Variants of a minibinder against a Bacillota NAD(P)H oxidoreductase

The starting design was a 78-residue minibinder that lay with two helices against an NAD(P)H oxidoreductase from Bacillota. All structures and binding outcomes here were predictions, drawn from scoring modelled interfaces rather than from measurement.

Target sequence: MKTTIFTFHPQLKTGSRINKELAEAATGAGYDVRDMYQLYPNFDIDVKTEQKILEDSDRIVLQFPIYWYQTPALMKQWFDAVFEYGWAYGSTGTALQGKEVMLVASFGASATDYQLDGRFQVTVEELLKPITTIQFLTGLSFSEPFIITASLNTSDKDITEQAQAFLARLSEK

Starting binder sequence: SEKIERQKRAIHEAIPDLKQWLAMFYAELEQLQEELAGAGGAEAAAIEEEIEEVQGDIAADQAWIESLEQTLEELDAQ

Modelled complex:
Amino acid sequence: MKTTIFTFHPQLKTGSRINKELAEAATGAGYDVRDMYQLYPNFDIDVKTEQKILEDSDRIVLQFPIYWYQTPALMKQWFDAVFEYGWAYGSTGTALQGKEVMLVASFGASATDYQLDGRFQVTVEELLKPITTIQFLTGLSFSEPFIITASLNTSDKDITEQAQAFLARLSEK
Amino acid sequence: SEKIERQKRAIHEAIPDLKQWLAMFYAELEQLQEELAGAGGAEAAAIEEEIEEVQGDIAADQAWIESLEQTLEELDAQ
């Protein structure tokens, strides 16, 4: 099984200790990790290269922070440009059918804020629904997402535990 | 072209994200400077190293924003 990890964090090295550690731990375990903002700093996405990598992948991991309850700009651009009609969807667009997607989404606020009776009156699952809905056009299979809350205030202990949990999750068949 | 318009739109959406990161780096710098004022010895040296890293992050983020603004000008001239 080929797993490819796409990270969409604009400040991966410096702005999120938890996201950096997850990416480094996966790289150290031998997974293919692509730092998308480093690859496309001017948003000029090489569509054919991305499509080839996706075709060769059995499991697609999308690691990203939630910005204003949405995906980062490059991630949105990547979907818009790479998921072409006739390749990703439409009567001849079968390239993604049966492939697994795992979302690794980080949220700045606490888990209790993301409750129907919490500060934001919305769950993390509800915020991810626009992304997981892609499955109905593409035939992708979204597995259980890996959720990180309080990402701006993560302790060293929590970082280590989350990285171990992430690696354990990646090793599951 | 449609590809150029998508690229421009994505850049317009990205610049606010980078500016928000810039604001967060400035807030981090302010916090570290407050911590430095109360520190000595090895603790102070460690904080000074973190300050240098954050100052580098600020400069890199600013340069990235400027590069994207220049890219928009070039694409608009298309």
């Amino acid at each position: 099984m080929k797993t490819t990890i796409f990270t969409f964090h604009p400040q991966l090295k410096t702005g999120s200790r938890i996201n950096k550690e997850l990416a480094e731990a996966a790289t150290g375990a031998g997974y293919d990790v692509r730092d998308m903002y480093q690859l496309y700093p001017n948003f000029d996405i090489d569509v054919k290269t991305e499509q080839k990598i996706l075709e060769d992948s059995d499991r697609i991991v999308l690691q990203f922070p939630i910005y204003w309850y949405q995906t980062p700009a490059l991630m949105k651009q990547w979907f818009d440009a790479v998921f072409e009609y006739g390749w990703a969807y439409g009567s001849t667009g079968t390239a993604l059918q049966g492939k697994e997607v795992m979302l690794v989404a980080s949220f700045g606020a606490s888990a209790t804020d993301y409750q129907l009776d919490g500060r934001f009156q919305v769950t993390v699952e509800e915020l991810l629904k626009p992304i997981t809905t892609i499955q109905f056009l593409t035939g992708l299979s979204f597995s259980e997402p890996f959720i990180i809350t309080a990402s701006l205030n993560t302790s060293d202990k929590d970082i280590t535990e989350q990285a171990q949990a992430f690696l354990a999750r990646l090793s599951e068949k | 072209s449609e590809k150029i318009e998508r690229q421009k739109r994505a850049i317009h959406e990205a610049i606010p994200d980078l500016k928000q990161w810039l604001a967060m780096f400035y807030a981090e710098l302010e916090q570290l400077q407050e911590e430095l004022a109360g520190a000595g010895g090895a603790e102070a040296a460690a904080i000074e190293e973190e300050i240098e890293e954050v100052q580098g992050d600020i400069a890199a983020d600013q340069a990235w924003i400027e590069s994207l603004e220049q890219t928009l000008e070039e694409l608009d001239a298309q």

Binder helix 1 supplied most of the interface. Its K3 formed a salt bridge with target D44, and its Q7, A10, I11 and A14 gathered around target F43, an aromatic loop residue. Further along, binder D17 and W21 met target Y67, while W21 and F25 rested on the target loop containing Q11. On helix 2, D57 lay against target T14, W64 against target P10, Y37 and P41, and L68 against target N42. Each candidate carried one binder mutation and was compared with the template, the best design up to that point.

1. Q7R was superior by the score and became the template. On helix 1, the glutamine had hydrogen-bonded to the backbone of target N42 and leaned on F43 and D44, and arginine did the same. The unchanged contacts did not explain the gain, though a positive charge beside the acidic D44 may have contributed.

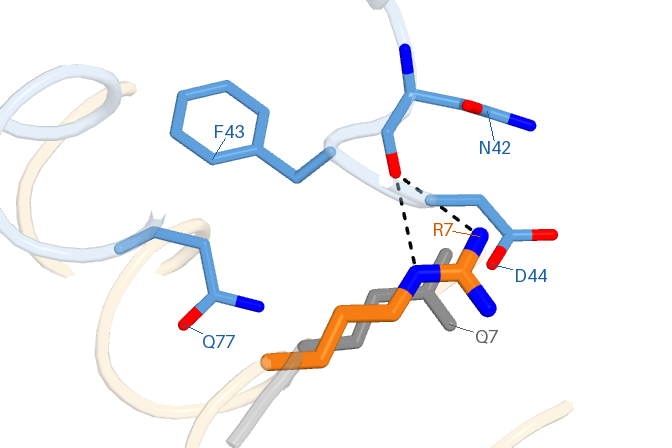
Q7R beside target N42, F43, D44 and Q77, with the old side chain in gray, the new one in orange and target residues in blue. In every panel, a dashed line is a polar contact in that particular model; the text goes by what most predictions agree on, which may be fewer bonds.

2. E13M was predicted to be tolerated, with no real change, and was not carried forward. Both glutamate and methionine only grazed target A73 from helix 1. With so little contact, exchanging a charge for a hydrophobic chain apparently mattered little.

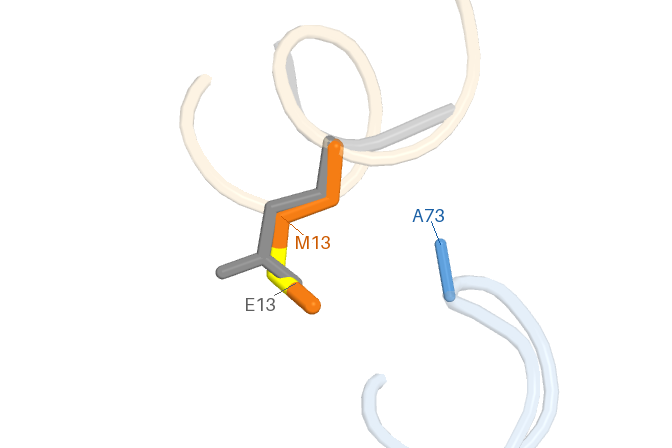
E13M with target A73.

3. A14E was predicted to be severely damaging. The helix 1 alanine had sat against target F43, whereas the candidate could not be placed reliably on the target. A longer, charged side chain probably had neither room nor enough water beside that ring.

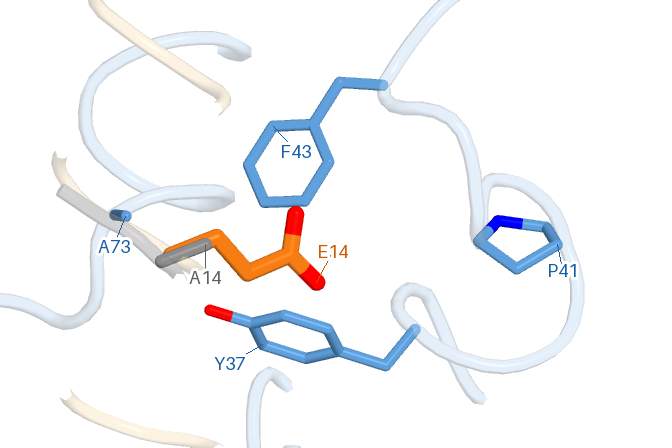
A14E laid onto the template's pose, with target Y37, P41, F43 and A73.

4. R7G was far inferior by the score. Arginine had engaged the target loop from N42 to D44, and with glycine no dependable binding arrangement emerged. Removing the side chain presumably cost both its hydrogen bond and its packing.

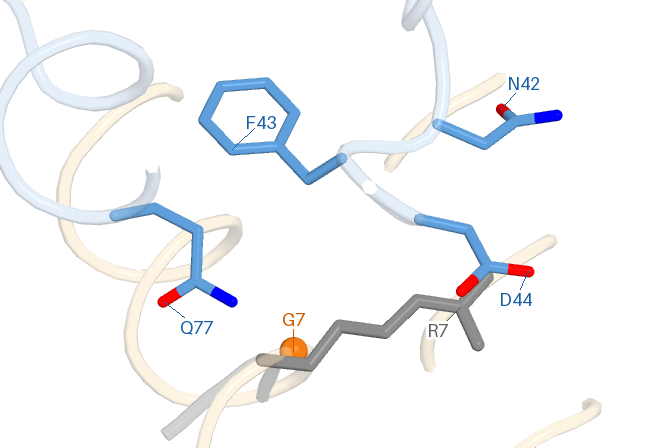
R7G near target N42, F43, D44 and Q77.

5. D17E was expected to help and joined R7 in the template. Aspartate, midway along helix 1, had only rested against target Y67. Glutamate kept that contact, added packing with target P72 and A73, and hydrogen-bonded to Y37 and the backbone of A73. One extra methylene seemed to bring the carboxylate within reach of these donors.

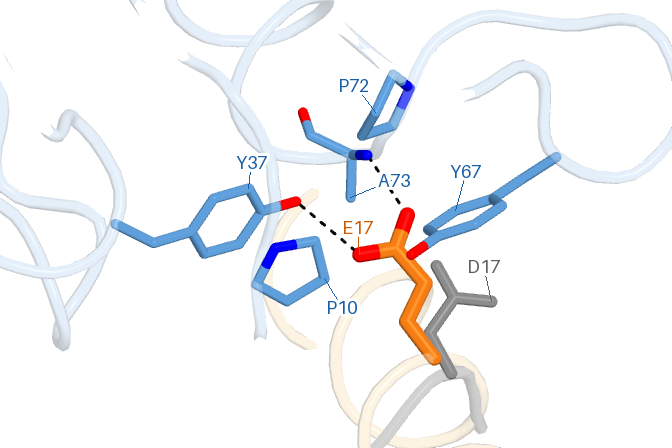
D17E among target P10, Y37, Y67, P72 and A73.

6. R7P was expected to hurt badly. The arginine's hold on target N42, F43 and D44 gave way to a complex too uncertain to interpret. Proline cannot donate the hydrogen bond that glutamine and arginine had made, and it may also have distorted helix 1.

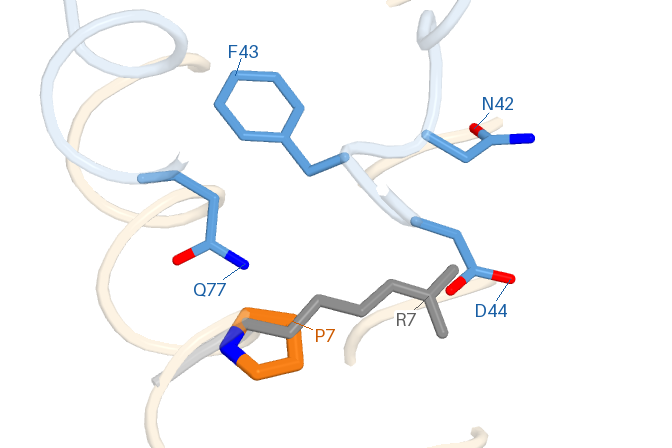
R7P with target N42, F43, D44 and Q77.

7. W21V was inferior by the score, so tryptophan stayed. From helix 1, its indole had covered target H9, Q11 and G15 and hydrogen-bonded to Y67, while valine just brushed Q11. The small branched chain was likely too short to span this loop, and it offered no hydrogen-bond donor.

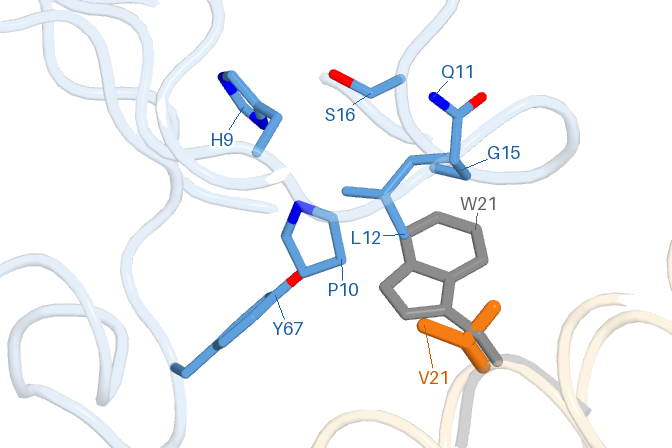
W21V against target H9, Q11, G15, Y67 and neighbouring residues.

8. E17T was predicted to be highly damaging. Glutamate had bonded to target Y37 and the A73 backbone, but the threonine candidate found no convincing position. Although polar, threonine probably lacked the reach and charge to stand in for a carboxylate.

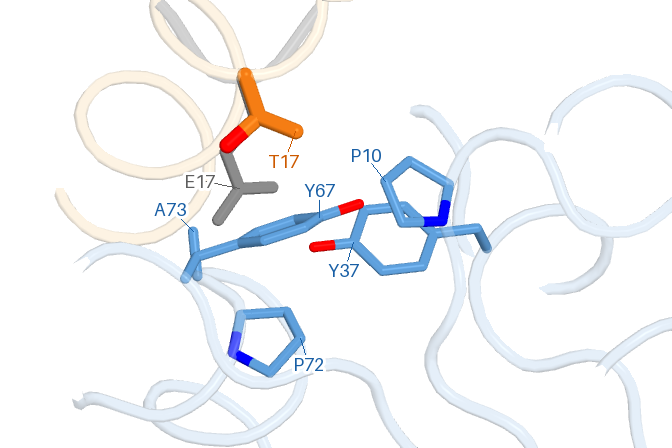
E17T overlaid on the template's pose, with target Y37, Y67, P72 and A73.

9. E17Y came out far inferior by the score. The model gave no trustworthy placement to compare with glutamate's fit among target Y37, Y67, P72 and A73. Tyrosine had length to spare, but its rigid, neutral ring was plausibly a poor match for a site that accepted a carboxylate.

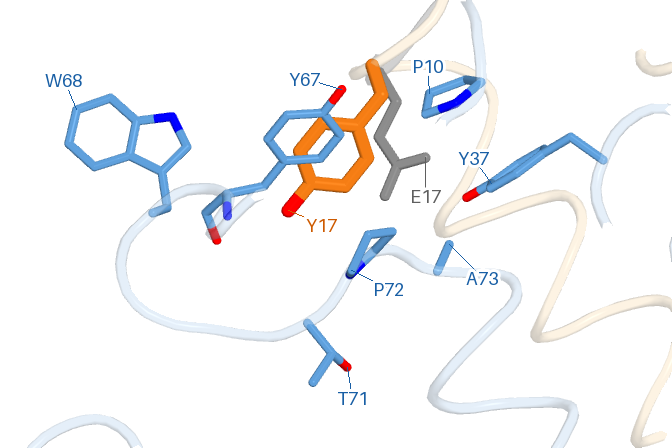
E17Y set on the template's pose, with target Y37, Y67, W68, T71, P72 and A73.

10. E17M was expected to hurt greatly, and the template kept E17. Where glutamate had hydrogen-bonded to target Y37 and A73, methionine left the binding mode unresolved. Methionine is similarly long and flexible but uncharged and a weak acceptor, which suggested that shape alone was insufficient.

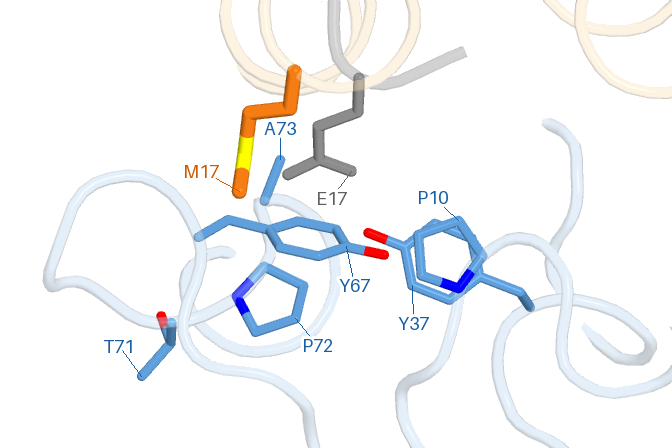
E17M beside target Y37, Y67, T71, P72 and A73.

11. R6Y was predicted to be damaging. Near the start of helix 1, arginine had lightly touched Q77, D80 and A81 on a target helix, and tyrosine skimmed only the first two. Binder R9 gained a salt bridge with target D80, but this did not rescue the candidate. Arginine's long, flexible chain may have suited this edge better than a ring.

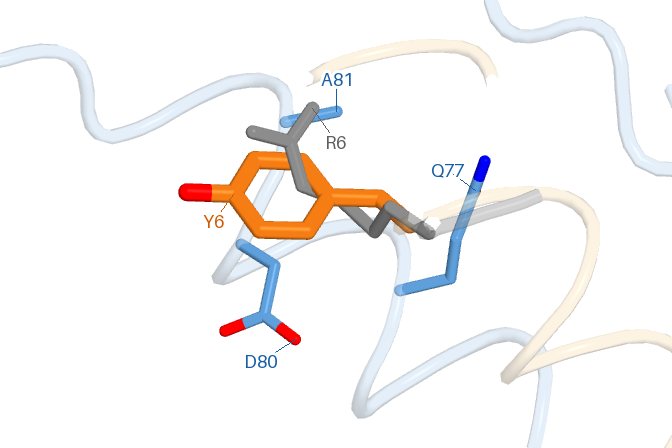
R6Y facing target Q77, D80 and A81.

12. R6K was inferior by the score, leaving R6 in place. Lysine preserved the positive charge and the faint contacts with target Q77 and D80 but, like tyrosine, lost A81. Arginine's reach or its guanidinium group may therefore have mattered beyond charge, although such light contacts explained little.

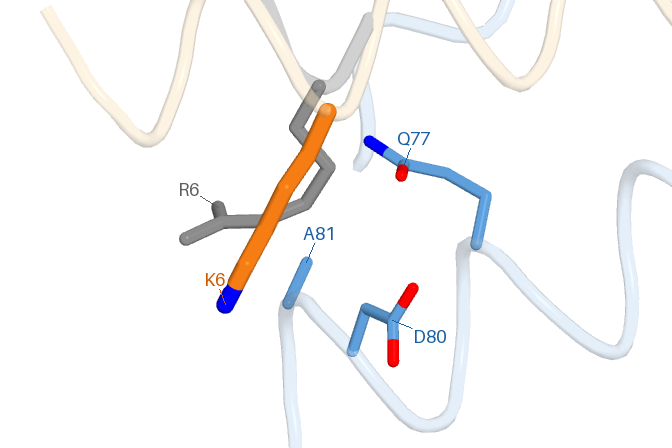
R6K alongside target Q77, D80 and A81.

13. W64I was predicted to be strongly damaging. On helix 2, tryptophan had lain across target P10, Y37 and P41 and hydrogen-bonded to the P41 backbone, whereas isoleucine scarcely reached P10. Binder E17 also lost its bond to target Y37, and binder W21 its packing with target H9 and Q11. Meanwhile, binder F25 and D57 picked up target L12, and D57 bonded to the backbone of target K13. These changes suggested that the binder had shifted without the large ring to seat it.

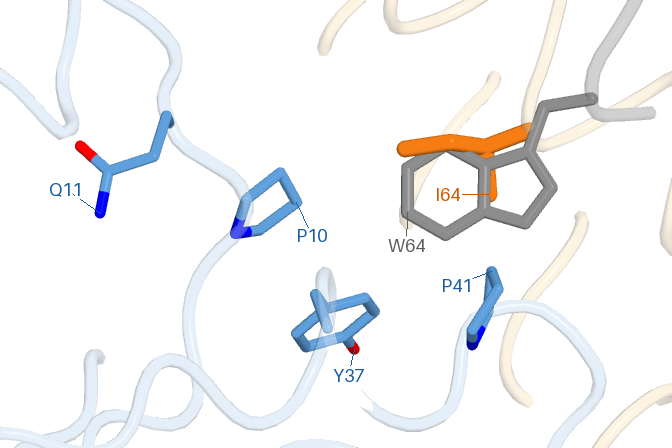
W64I with target P10, Q11, Y37 and P41.

14. A10D was expected to hurt severely and was dropped. Alanine had nestled against target F43 and Q77 from helix 1, and with aspartate no credible complex was modelled. Pressing a carboxylate against the phenyl ring likely cost hydration without providing a charged partner.

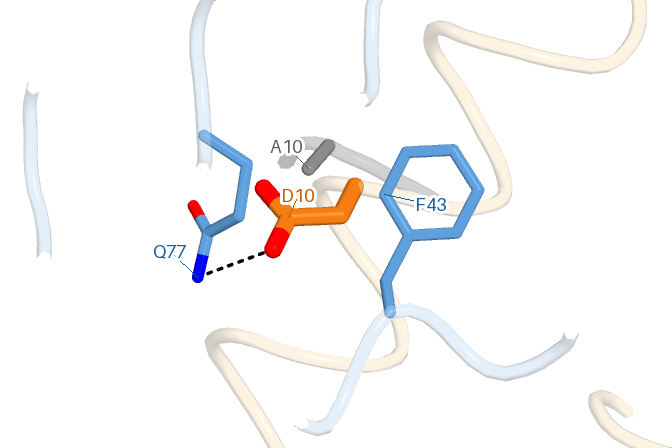
A10D next to target F43 and Q77.

15. A14G was predicted to be advantageous and entered the template alongside R7 and E17. Alanine had packed against target F43, while glycine made only glancing contact with F43 and A73. On helix 2, binder L68 gained packing with target N42 and F43 relative to the previous template. Glycine usually costs helix stability, but losing the methyl may have let the binder settle more snugly, consistent with the poor result for the larger glutamate here.

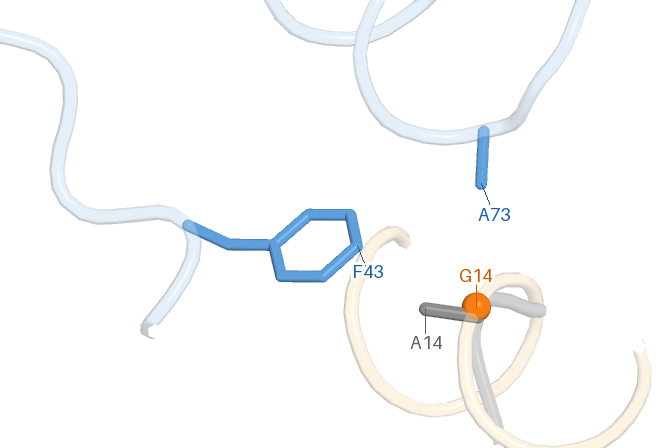
A14G near target F43 and A73.

16. E17S was far inferior to the updated template by the score. Glutamate's bonds to target Y37 and A73 had no counterpart to inspect, since the candidate's placement was uncertain. Serine's short, neutral side chain probably fell short for the same reasons as threonine's.

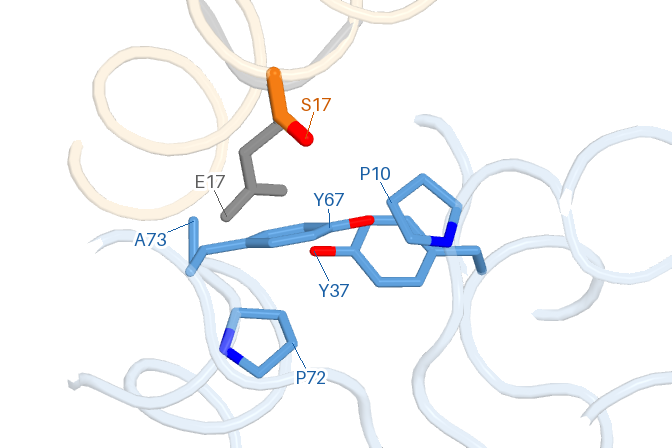
E17S superimposed on the template's pose, with target Y37, Y67, P72 and A73.

17. E17L was predicted to be very damaging and was not kept. The model could not settle on how this candidate met the target. Leucine might in principle pack against target Y67 and P72 as glutamate had, but its side chain cannot hydrogen-bond to Y37 or A73, again pointing to a need for the carboxylate.

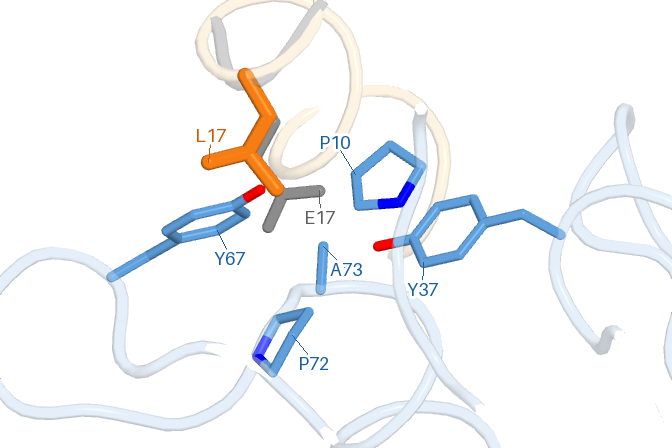
E17L laid onto the template's pose, with target Y37, Y67, P72 and A73.

The best design overall was candidate 15, Q7R/A14G/D17E. It was far superior to the starting design by the score, and its interface was predicted with confidence.

Final binder sequence: SEKIERRKRAIHEGIPELKQWLAMFYAELEQLQEELAGAGGAEAAAIEEEIEEVQGDIAADQAWIESLEQTLEELDAQ

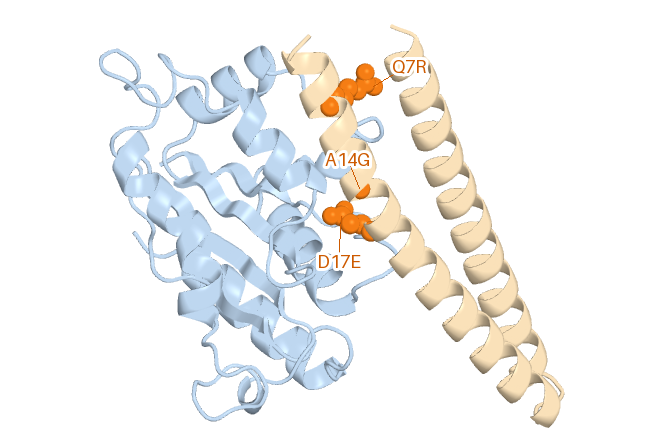
The whole final complex, with the target in pale blue, the binder in pale orange and the Q7R/A14G/D17E positions as orange spheres.

The predictions favored a binder that surrounded target F43 and secured itself with hydrogen bonds on either side. Binder position 7 did best with arginine, a long donor that reached the target N42 backbone and lay beside D44. Position 17 called for a carboxylate, preferably glutamate, to engage target Y37 and the A73 backbone. Between them, the predictions favored small residues facing F43, alanine at 10 and glycine at 14, with binder I11 and L68, neither of them varied, adding hydrophobic packing. Tryptophans at binder positions 21 and 64 each supplied a broad surface and a hydrogen bond, and arginine was preferred at 6, where it packed against target D80 and A81 in the final model.

The predictions argued against acidic residues at binder positions 10 and 14, glycine or proline at 7, tyrosine or lysine at 6, smaller branched chains in place of either tryptophan, and every neutral residue tried at 17. Peripheral position 13 accepted methionine without predicted benefit.